Biochemist: The starting design is an antibody Fv against a DUF2917 domain-containing protein from Aquirhabdus.

Target sequence: MMQHALSQQPIRIENGQYQSIQCVDGTVWLTCANDDHDYFLTAGESFNLSRCEGVVLSGIEKNTVANLQDLAVIPEYAIV

Starting design: VH: DVQLQESGPSLVKPSQTLSLTCSVTGDSISSSSWSWIRKFPGNRLEYMGYVTSSGKTGYNPSLKSRISITRDTSKNQYYLDLNSVTTEDTATYYCANLALDYWGQGTLVTVSA VL: DIVLTQSPATLSVTPGNSVSLSCRASQSIYDNLHWYQQKSHESPRLLIKFANILQSGIPSRFSGSGSGTDFTLSINSVETEDFGMYFCQQDDSMPYTFGGGTKLEIK

Co-folded model of the target and the binder:
Amino acid sequence: MMQHALSQQPIRIENGQYQSIQCVDGTVWLTCANDDHDYFLTAGESFNLSRCEGVVLSGIEKNTVANLQDLAVIPEYAIV
Amino acid sequence: DVQLQESGPSLVKPSQTLSLTCSVTGDSISSSSWSWIRKFPGNRLEYMGYVTSSGKTGYNPSLKSRISITRDTSKNQYYLDLNSVTTEDTATYYCANLALDYWGQGTLVTVSA
Amino acid sequence: DIVLTQSPATLSVTPGNSVSLSCRASQSIYDNLHWYQQKSHESPRLLIKFANILQSGIPSRFSGSGSGTDFTLSINSVETEDFGMYFCQQDDSMPYTFGGGTKLEIK
């Protein structure tokens, strides 16, 4: 699971790239192409991305941080 | 591998402050978010709150006036303070990461006169 | 707060038989339901995330299903090491909440 800083600029996630997202800090704004509902995740809240097509993510606050987890694998944190 | 270990007193008198430490190894506490959870006699689990990587906190409303979670990044530790305890605060206290996939061993704290 | 109701409170089973444990949420939590096992004197162990995603190192006799408000943990051919407490937990909204638990015990 790798932390990602999210800006207010939306980013698209390739289908099948990640299994899930958890908001670590701030607020994640998430949309799916196959769902008209907007999702807002605050710290601790998570979302299963495998049910979502055309994922678009952005941060509402400047300090938004999220963990993205790879499909079927939970990567350990890397310490640089 | 990330490891968490709770420490602190096993006995606290009513009206005092329960203070616990979680020592984290294998990861920097400033790069993640961290939780406190407790389990009461009778196996009821309660999420107490968290501290984020930027130092923000969120508390269970049931505890909001009594709970404080802080951290010391230089010691790689984070802390629980629970004020004005009663016998109903007797529980096993766990530290964990925010996702609740890494847990400490737990420490039993008894509140008794 | 989102209430998670687990049933039964206690489940007695002869090893080798299969069981199902129920968790019901007081409102839709989509698939934001996770299952934990806790044996005596141990910390909770994550079994399943998002209702049906089996975690690494967990035996394949464990499986999960459900979405919305009704969720099930199934254990095929229960082994003696499986006895203990099982909890469901939701992370759809804060505060996180847990079910009251199901105790799995030998018949």

How does it sit?

Structural biologist: The structures and binding outcomes are all computer predictions, not measurements. Numbering runs sequentially along each chain. Heavy-chain Thr52, Ser54 and Lys56 gather around target Asp25. Light-chain Phe50 lies against target Ser20, Ser46, Phe47 and Asn48, while light-chain Tyr96 and heavy-chain Leu98 meet target Gln22 and Gly44.

Biochemist: Estimate the effect of changing that heavy-chain leucine 98 to proline.

Structural biologist: It likely impairs binding severely, so the starting design remains the incumbent, our best so far. No reliable pose emerges; proline may distort the loop.

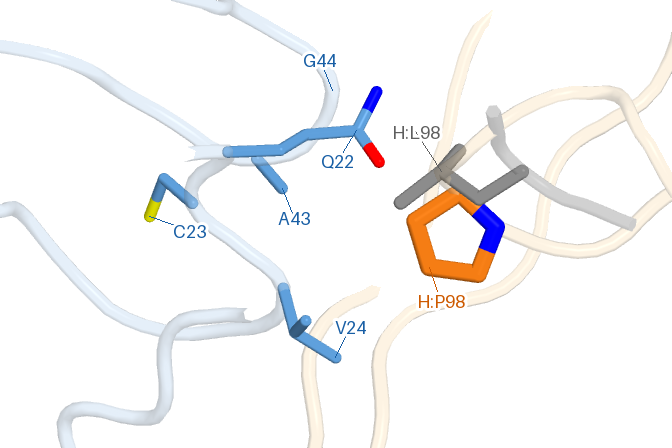
Heavy-chain leucine 98 to proline near target Gln22 and Gly44, with the old side chain gray, the new orange and target residues blue. In every panel, a dashed line is a polar contact in that particular model; the discussion ignores those that don't recur across predictions.

Biochemist: Could changing light-chain asparagine 32 to phenylalanine, aspartate 92 to histidine and tyrosine 96 to methionine weaken the interaction? Asn32 hydrogen-bonds to target Ser46, Asp92 grazes target Glu45, and Tyr96 hydrogen-bonds to target Gln22 and Gly44.

Structural biologist: Yes, it likely weakens it greatly. The variant cannot be placed with confidence. Lost hydrogen bonds are plausible causes, but no single change can be blamed.

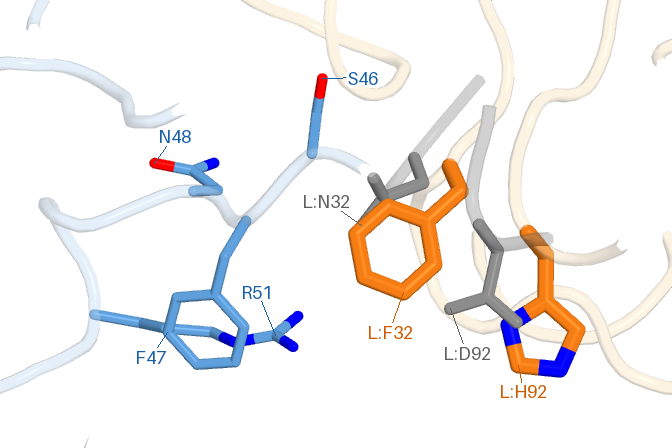
Light-chain asparagine 32 to phenylalanine and aspartate 92 to histidine, with target Ser46 and Asn48.

Biochemist: Does light-chain phenylalanine 50 to glutamine, replacing the ring against target Ser20 and Phe47, hurt binding?

Structural biologist: Yes, predicted binding suffers badly, with no dependable pose. Flexible, polar glutamine probably cannot cover those strands as a flat ring does.

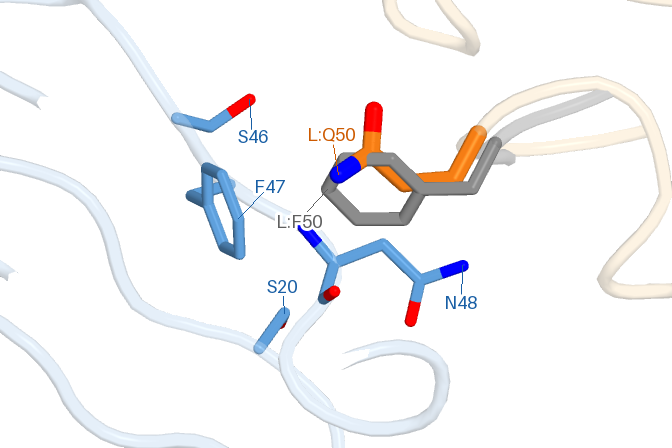
Light-chain phenylalanine 50 to glutamine, overlaid on the earlier pose beside target Ser20 and Phe47.

Biochemist: Heavy-chain Ser31 hydrogen-bonds through its backbone to target Gln3. What is your estimate for serine 31 to asparagine?

Structural biologist: It likely maintains binding, and the incumbent stays. The bond persists, presumably because it needs no particular side chain.

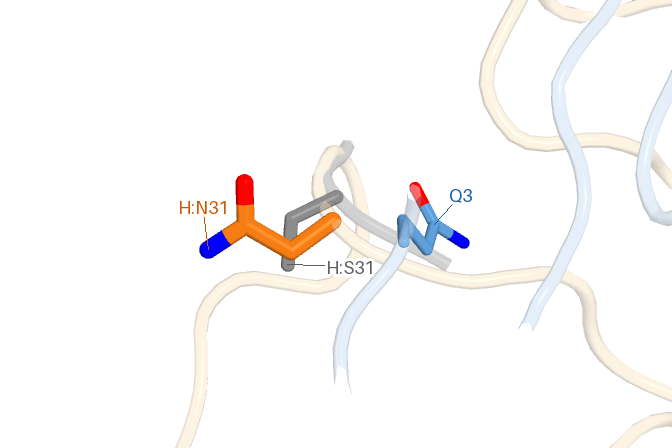
Heavy-chain serine 31 to asparagine beside target Gln3.

Biochemist: Light-chain Tyr30 rests against target Arg51. Could tyrosine 30 to isoleucine weaken the interaction?

Structural biologist: Unlikely; it should stay similar, and the change is not kept. Isoleucine only brushes that arginine, suggesting this packing matters little.

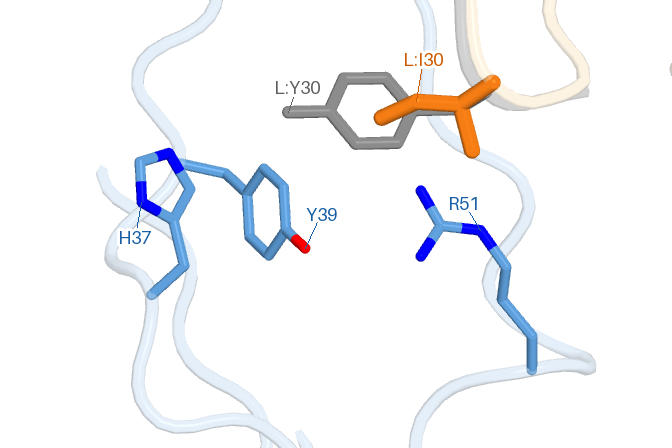
Light-chain tyrosine 30 to isoleucine, with target Tyr39 and Arg51.

Biochemist: Heavy-chain Thr52 packs against target Asp25 and hydrogen-bonds to it. Does threonine 52 to proline hurt?

Structural biologist: Yes, modelled binding falls. Proline merely grazes target Val24, and the pose shifts. Heavy-chain Ser33 and Ser54 lose bonding to the target, and light-chain Tyr30 loses its packing, so the damage seems to extend beyond the missing hydroxyl.

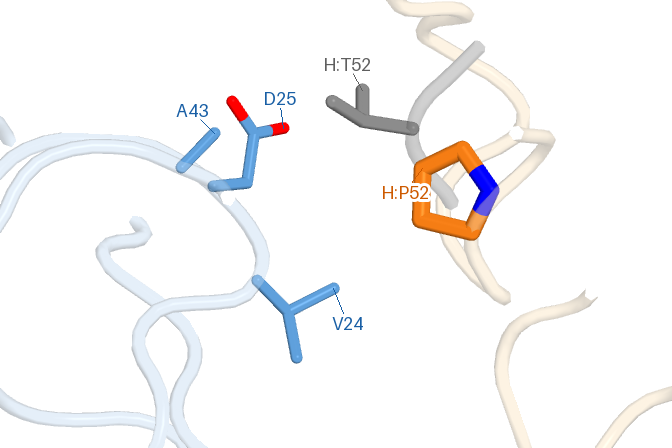
Heavy-chain threonine 52 to proline near target Val24 and Asp25.

Biochemist: Estimate the effect of heavy-chain glycine 26 to arginine and serine 54 to aspartate, with light-chain phenylalanine 50 to tyrosine. The glycine has no lasting contact, the serine hydrogen-bonds to target Asp25, and the phenylalanine covers the strands.

Structural biologist: They likely impair binding severely, leaving no trustworthy pose. The new aspartate may repel target Asp25, or tyrosine's hydroxyl may crowd the strands; this variant cannot separate the causes.

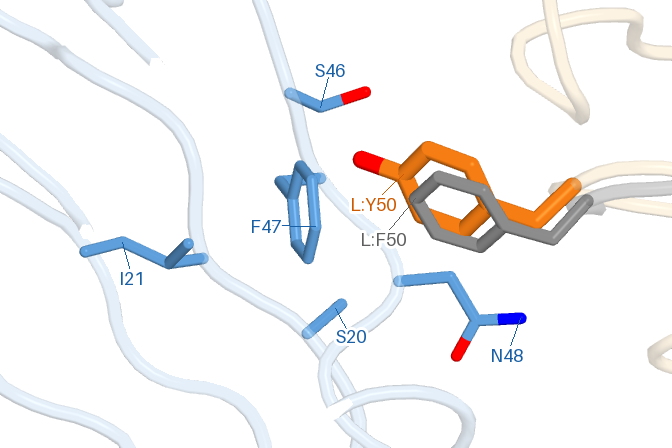
Light-chain phenylalanine 50 to tyrosine, overlaid on the earlier pose beside target Ser20 and Phe47.

Biochemist: Could light-chain aspartate 92 to histidine alone, where aspartate grazes target Glu45, weaken the interaction?

Structural biologist: Unlikely; it should strengthen it, and this becomes the incumbent. Histidine also only grazes that glutamate, so contacts don't explain the gain. Relief of charge repulsion might.

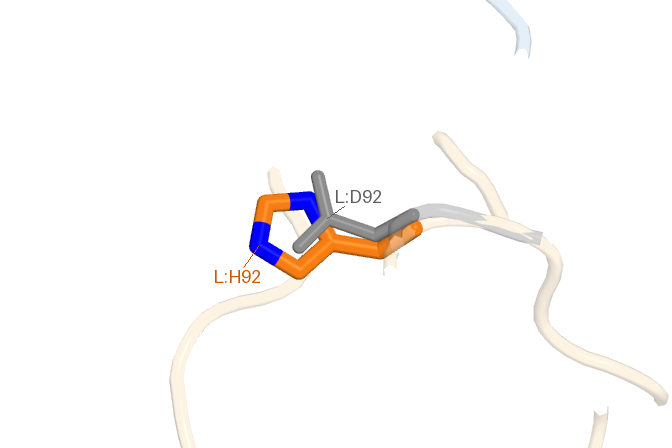
Light-chain aspartate 92 to histidine, with no target residue near enough to draw.

Biochemist: On this background, does heavy-chain serine 31 to asparagine, at the backbone bond to target Gln3, hurt?

Structural biologist: No, predicted binding is essentially unchanged. The bond again survives, and the incumbent keeps serine.

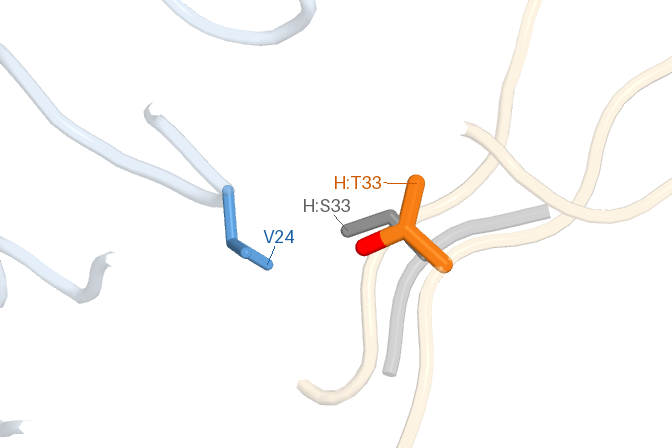
Heavy-chain serine 33 to threonine beside target Val24.

Biochemist: And heavy-chain serine 33 to threonine, the variant that comes just before that repeat? The serine hydrogen-bonds to the backbone of target Val24.

Structural biologist: It likely maintains binding and is not kept. Threonine only skims that valine, and heavy-chain Thr52 and the Ser54 backbone lose bonds to target Asp25. A new backbone bond between light-chain Asp91 and target Ser46 may compensate. The repeated change at heavy-chain position 31 shows no such rearrangement.

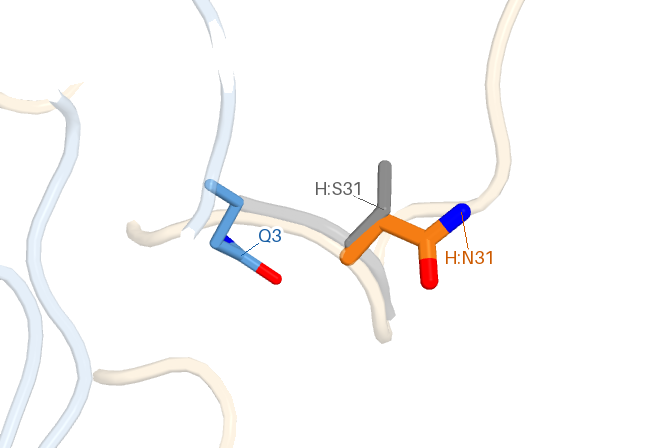
Heavy-chain serine 31 to asparagine beside target Gln3.

Biochemist: Could light-chain tyrosine 96 to aspartate weaken the interaction? Tyrosine bonds to target Gln22 and Gly44 and lies against that glycine.

Structural biologist: Yes, it likely weakens it greatly, and no convincing pose remains. Aspartate is probably too short for those bonds and offers no ring to cover the glycine.

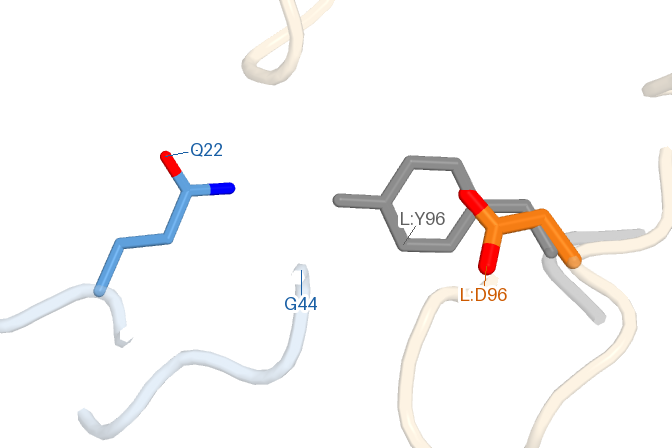
Light-chain tyrosine 96 to aspartate, overlaid on the earlier pose beside target Gln22 and Gly44.

Biochemist: Does heavy-chain tyrosine 50 to tryptophan, with light-chain methionine 94 to arginine and tyrosine 96 to glutamine, hurt? The old residues respectively pack against target Ala43, skim target Ala43 through Glu45, and bond to target Gln22 and Gly44.

Structural biologist: Yes, computed binding drops sharply. Tryptophan retains the packing and arginine gains hydrogen bonds to target Thr42 and Glu45, but glutamine loses tyrosine's bonds. That loss may outweigh the gains, though it is not isolated here.

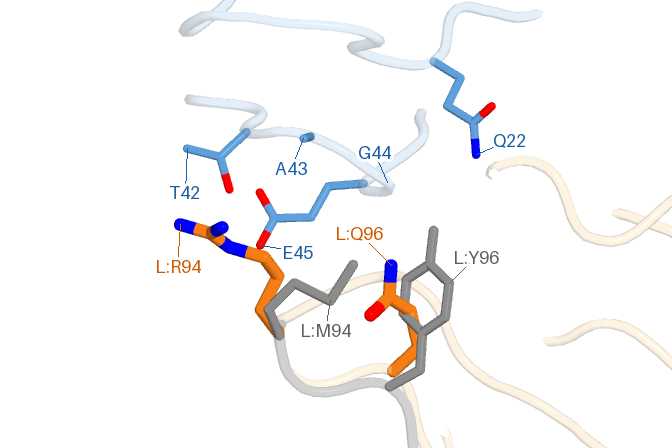
Light-chain methionine 94 to arginine and tyrosine 96 to glutamine, with target Thr42, Gly44 and Glu45.

Biochemist: Estimate the effect of heavy-chain threonine 52 to valine, with light-chain tyrosine 30 to serine and tyrosine 96 to histidine. Thr52 bonds to target Asp25, Tyr30 now just brushes target Arg51, and Tyr96 holds target Gln22 and Gly44.

Structural biologist: They likely impair binding severely. Valine packs against target Val24 and Asp25 without a hydrogen bond, serine still brushes the arginine, and histidine scarcely reaches target Gly44. Losing polar contacts on both chains is a plausible cause.

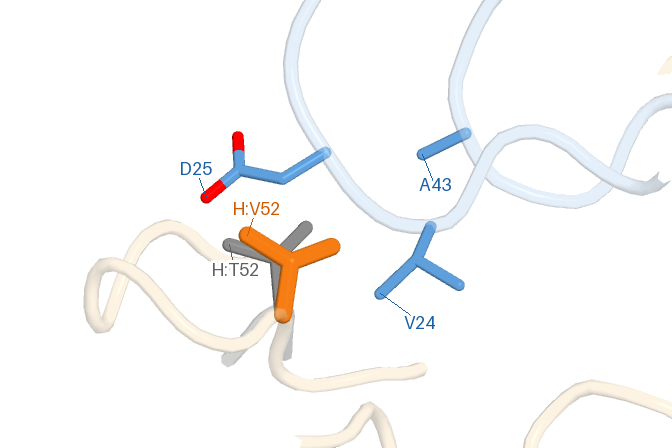
Heavy-chain threonine 52 to valine near target Val24 and Asp25.

Biochemist: Could heavy-chain serine 32 to glycine, lysine 56 to arginine and leucine 98 to isoleucine weaken the interaction? Serine grazes target Gln3, lysine forms a salt bridge with target Asp25, and leucine meets target Gln22 and Gly44.

Structural biologist: Unlikely; they should strengthen it, and all three enter the incumbent. Arginine keeps the bridge and hydrogen-bonds to the backbone of target Lys62, isoleucine packs against target Ala43 and Gly44, and glycine skims target Val24. Light-chain Asp91 and Met94 gain backbone bonds to target Ser46 and Glu45. The fit seems closer, but no single change earns the credit.

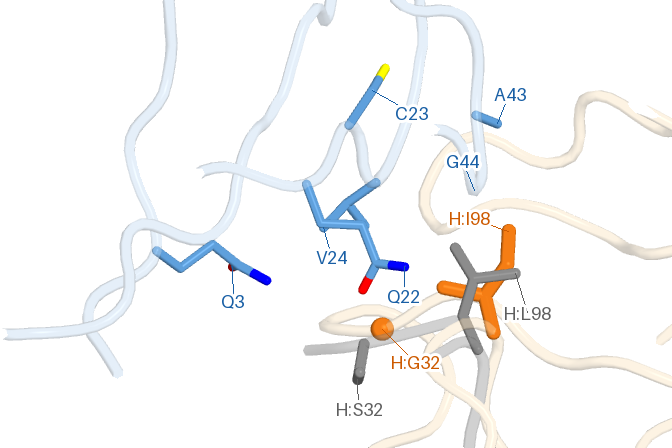
Heavy-chain leucine 98 to isoleucine and serine 32 to glycine, with target Val24, Ala43 and Gly44.

Biochemist: Heavy-chain Ser33 now packs against target Val24 as well as bonding to its backbone. Does serine 33 to valine hurt?

Structural biologist: Yes, predicted binding falls steeply. Packing remains but the bond goes, and heavy-chain Ser53, Ser54 and Arg56 also lose hydrogen bonds. Threonine is tolerated without that bond on the earlier background, so polarity or the surrounding changes may make the difference.

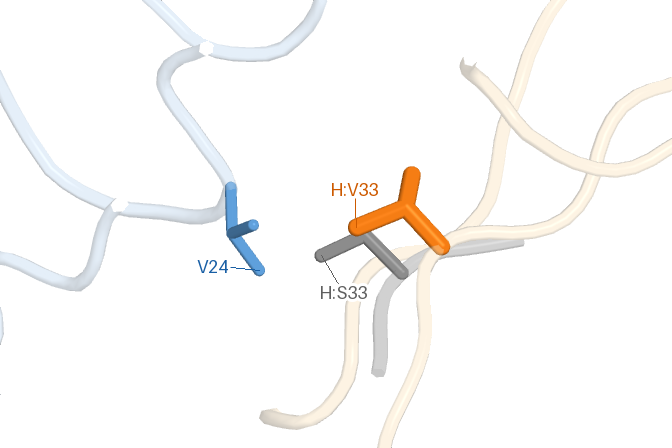
Heavy-chain serine 33 to valine beside target Val24.

Biochemist: Heavy-chain Ser53 hydrogen-bonds to target Asp25. What is your estimate for serine 53 to leucine?

Structural biologist: It likely improves binding and joins the incumbent. Leucine nestles against target Val24, Asp25 and Val65. Burying those nonpolar valines probably repays the lost bond.

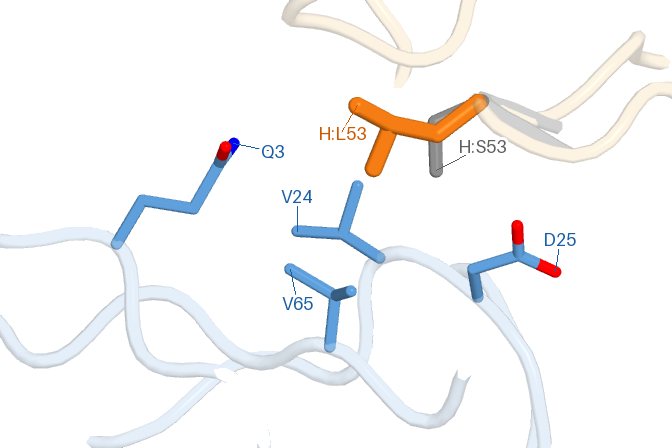
Heavy-chain serine 53 to leucine near target Val24, Asp25 and Val65.

Biochemist: Could heavy-chain serine 54 to glycine and arginine 56 to serine, with light-chain isoleucine 53 to threonine, weaken the interaction? The first two hold target Asp25, and isoleucine rests against target Gln19.

Structural biologist: Yes, they likely weaken it greatly. Glycine keeps only the backbone bond, the salt bridge and the bond to target Lys62 vanish, and threonine finds no stable contact. A looser grip on target Asp25 probably contributes.

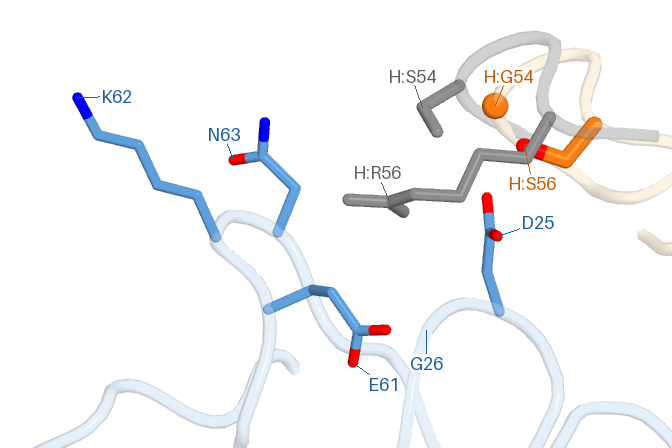
Heavy-chain arginine 56 to serine and serine 54 to glycine, with target Asp25 and Lys62.

Biochemist: Does heavy-chain serine 31 to threonine, at the backbone bond to target Gln3, hurt?

Structural biologist: No, expected binding is essentially unchanged, and serine stays. As with asparagine, the bond persists, apparently indifferent to the side chain.

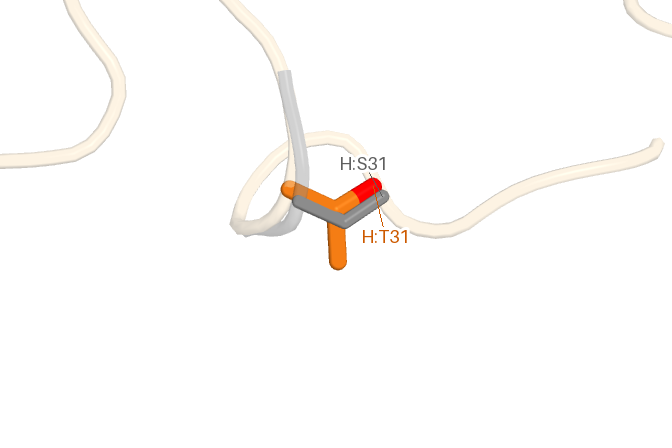
Heavy-chain serine 31 to threonine, with no target residue near enough to draw.

Biochemist: Which design is best overall?

Structural biologist: The one carrying light-chain His92 with heavy-chain Gly32, Leu53, Arg56 and Ile98. Its predicted binding is far better than the start's, and its interface is modelled confidently.

Final design: VH: DVQLQESGPSLVKPSQTLSLTCSVTGDSISSGSWSWIRKFPGNRLEYMGYVTLSGRTGYNPSLKSRISITRDTSKNQYYLDLNSVTTEDTATYYCANIALDYWGQGTLVTVSA VL: DIVLTQSPATLSVTPGNSVSLSCRASQSIYDNLHWYQQKSHESPRLLIKFANILQSGIPSRFSGSGSGTDFTLSINSVETEDFGMYFCQQDHSMPYTFGGGTKLEIK

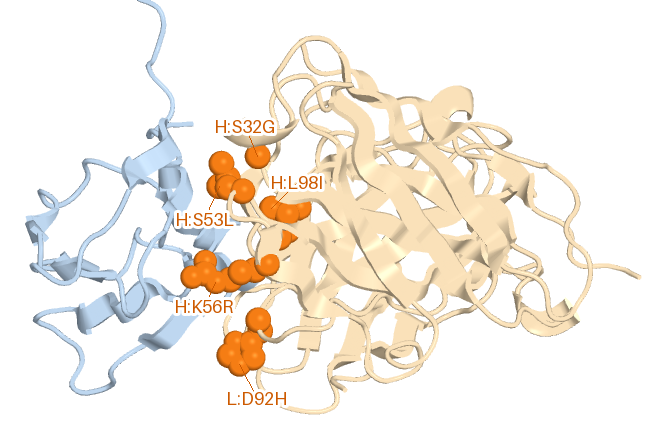
The whole final complex, target pale blue and binder pale orange, with side chains that differ from the start as orange spheres.

Biochemist: What does this target want from a binder?

Structural biologist: The predictions favor hydrogen-bond donors and positive charge around target Asp25, supplied by heavy-chain Thr52, Ser54 and Arg56, with nonpolar heavy-chain Leu53 covering the neighboring valines. They favor a small polar residue at heavy-chain 33 and a branched nonpolar one at heavy-chain 98. On the light chain, they favor Phe50 across the strands, Tyr96 against target Gln22 and Gly44, and histidine over aspartate at 92. Heavy-chain 31 and light-chain 30 look tolerant. They disfavor proline at heavy-chain 52 or 98, valine at heavy-chain 33, and giving up the aromatic ring at light-chain 50 or 96.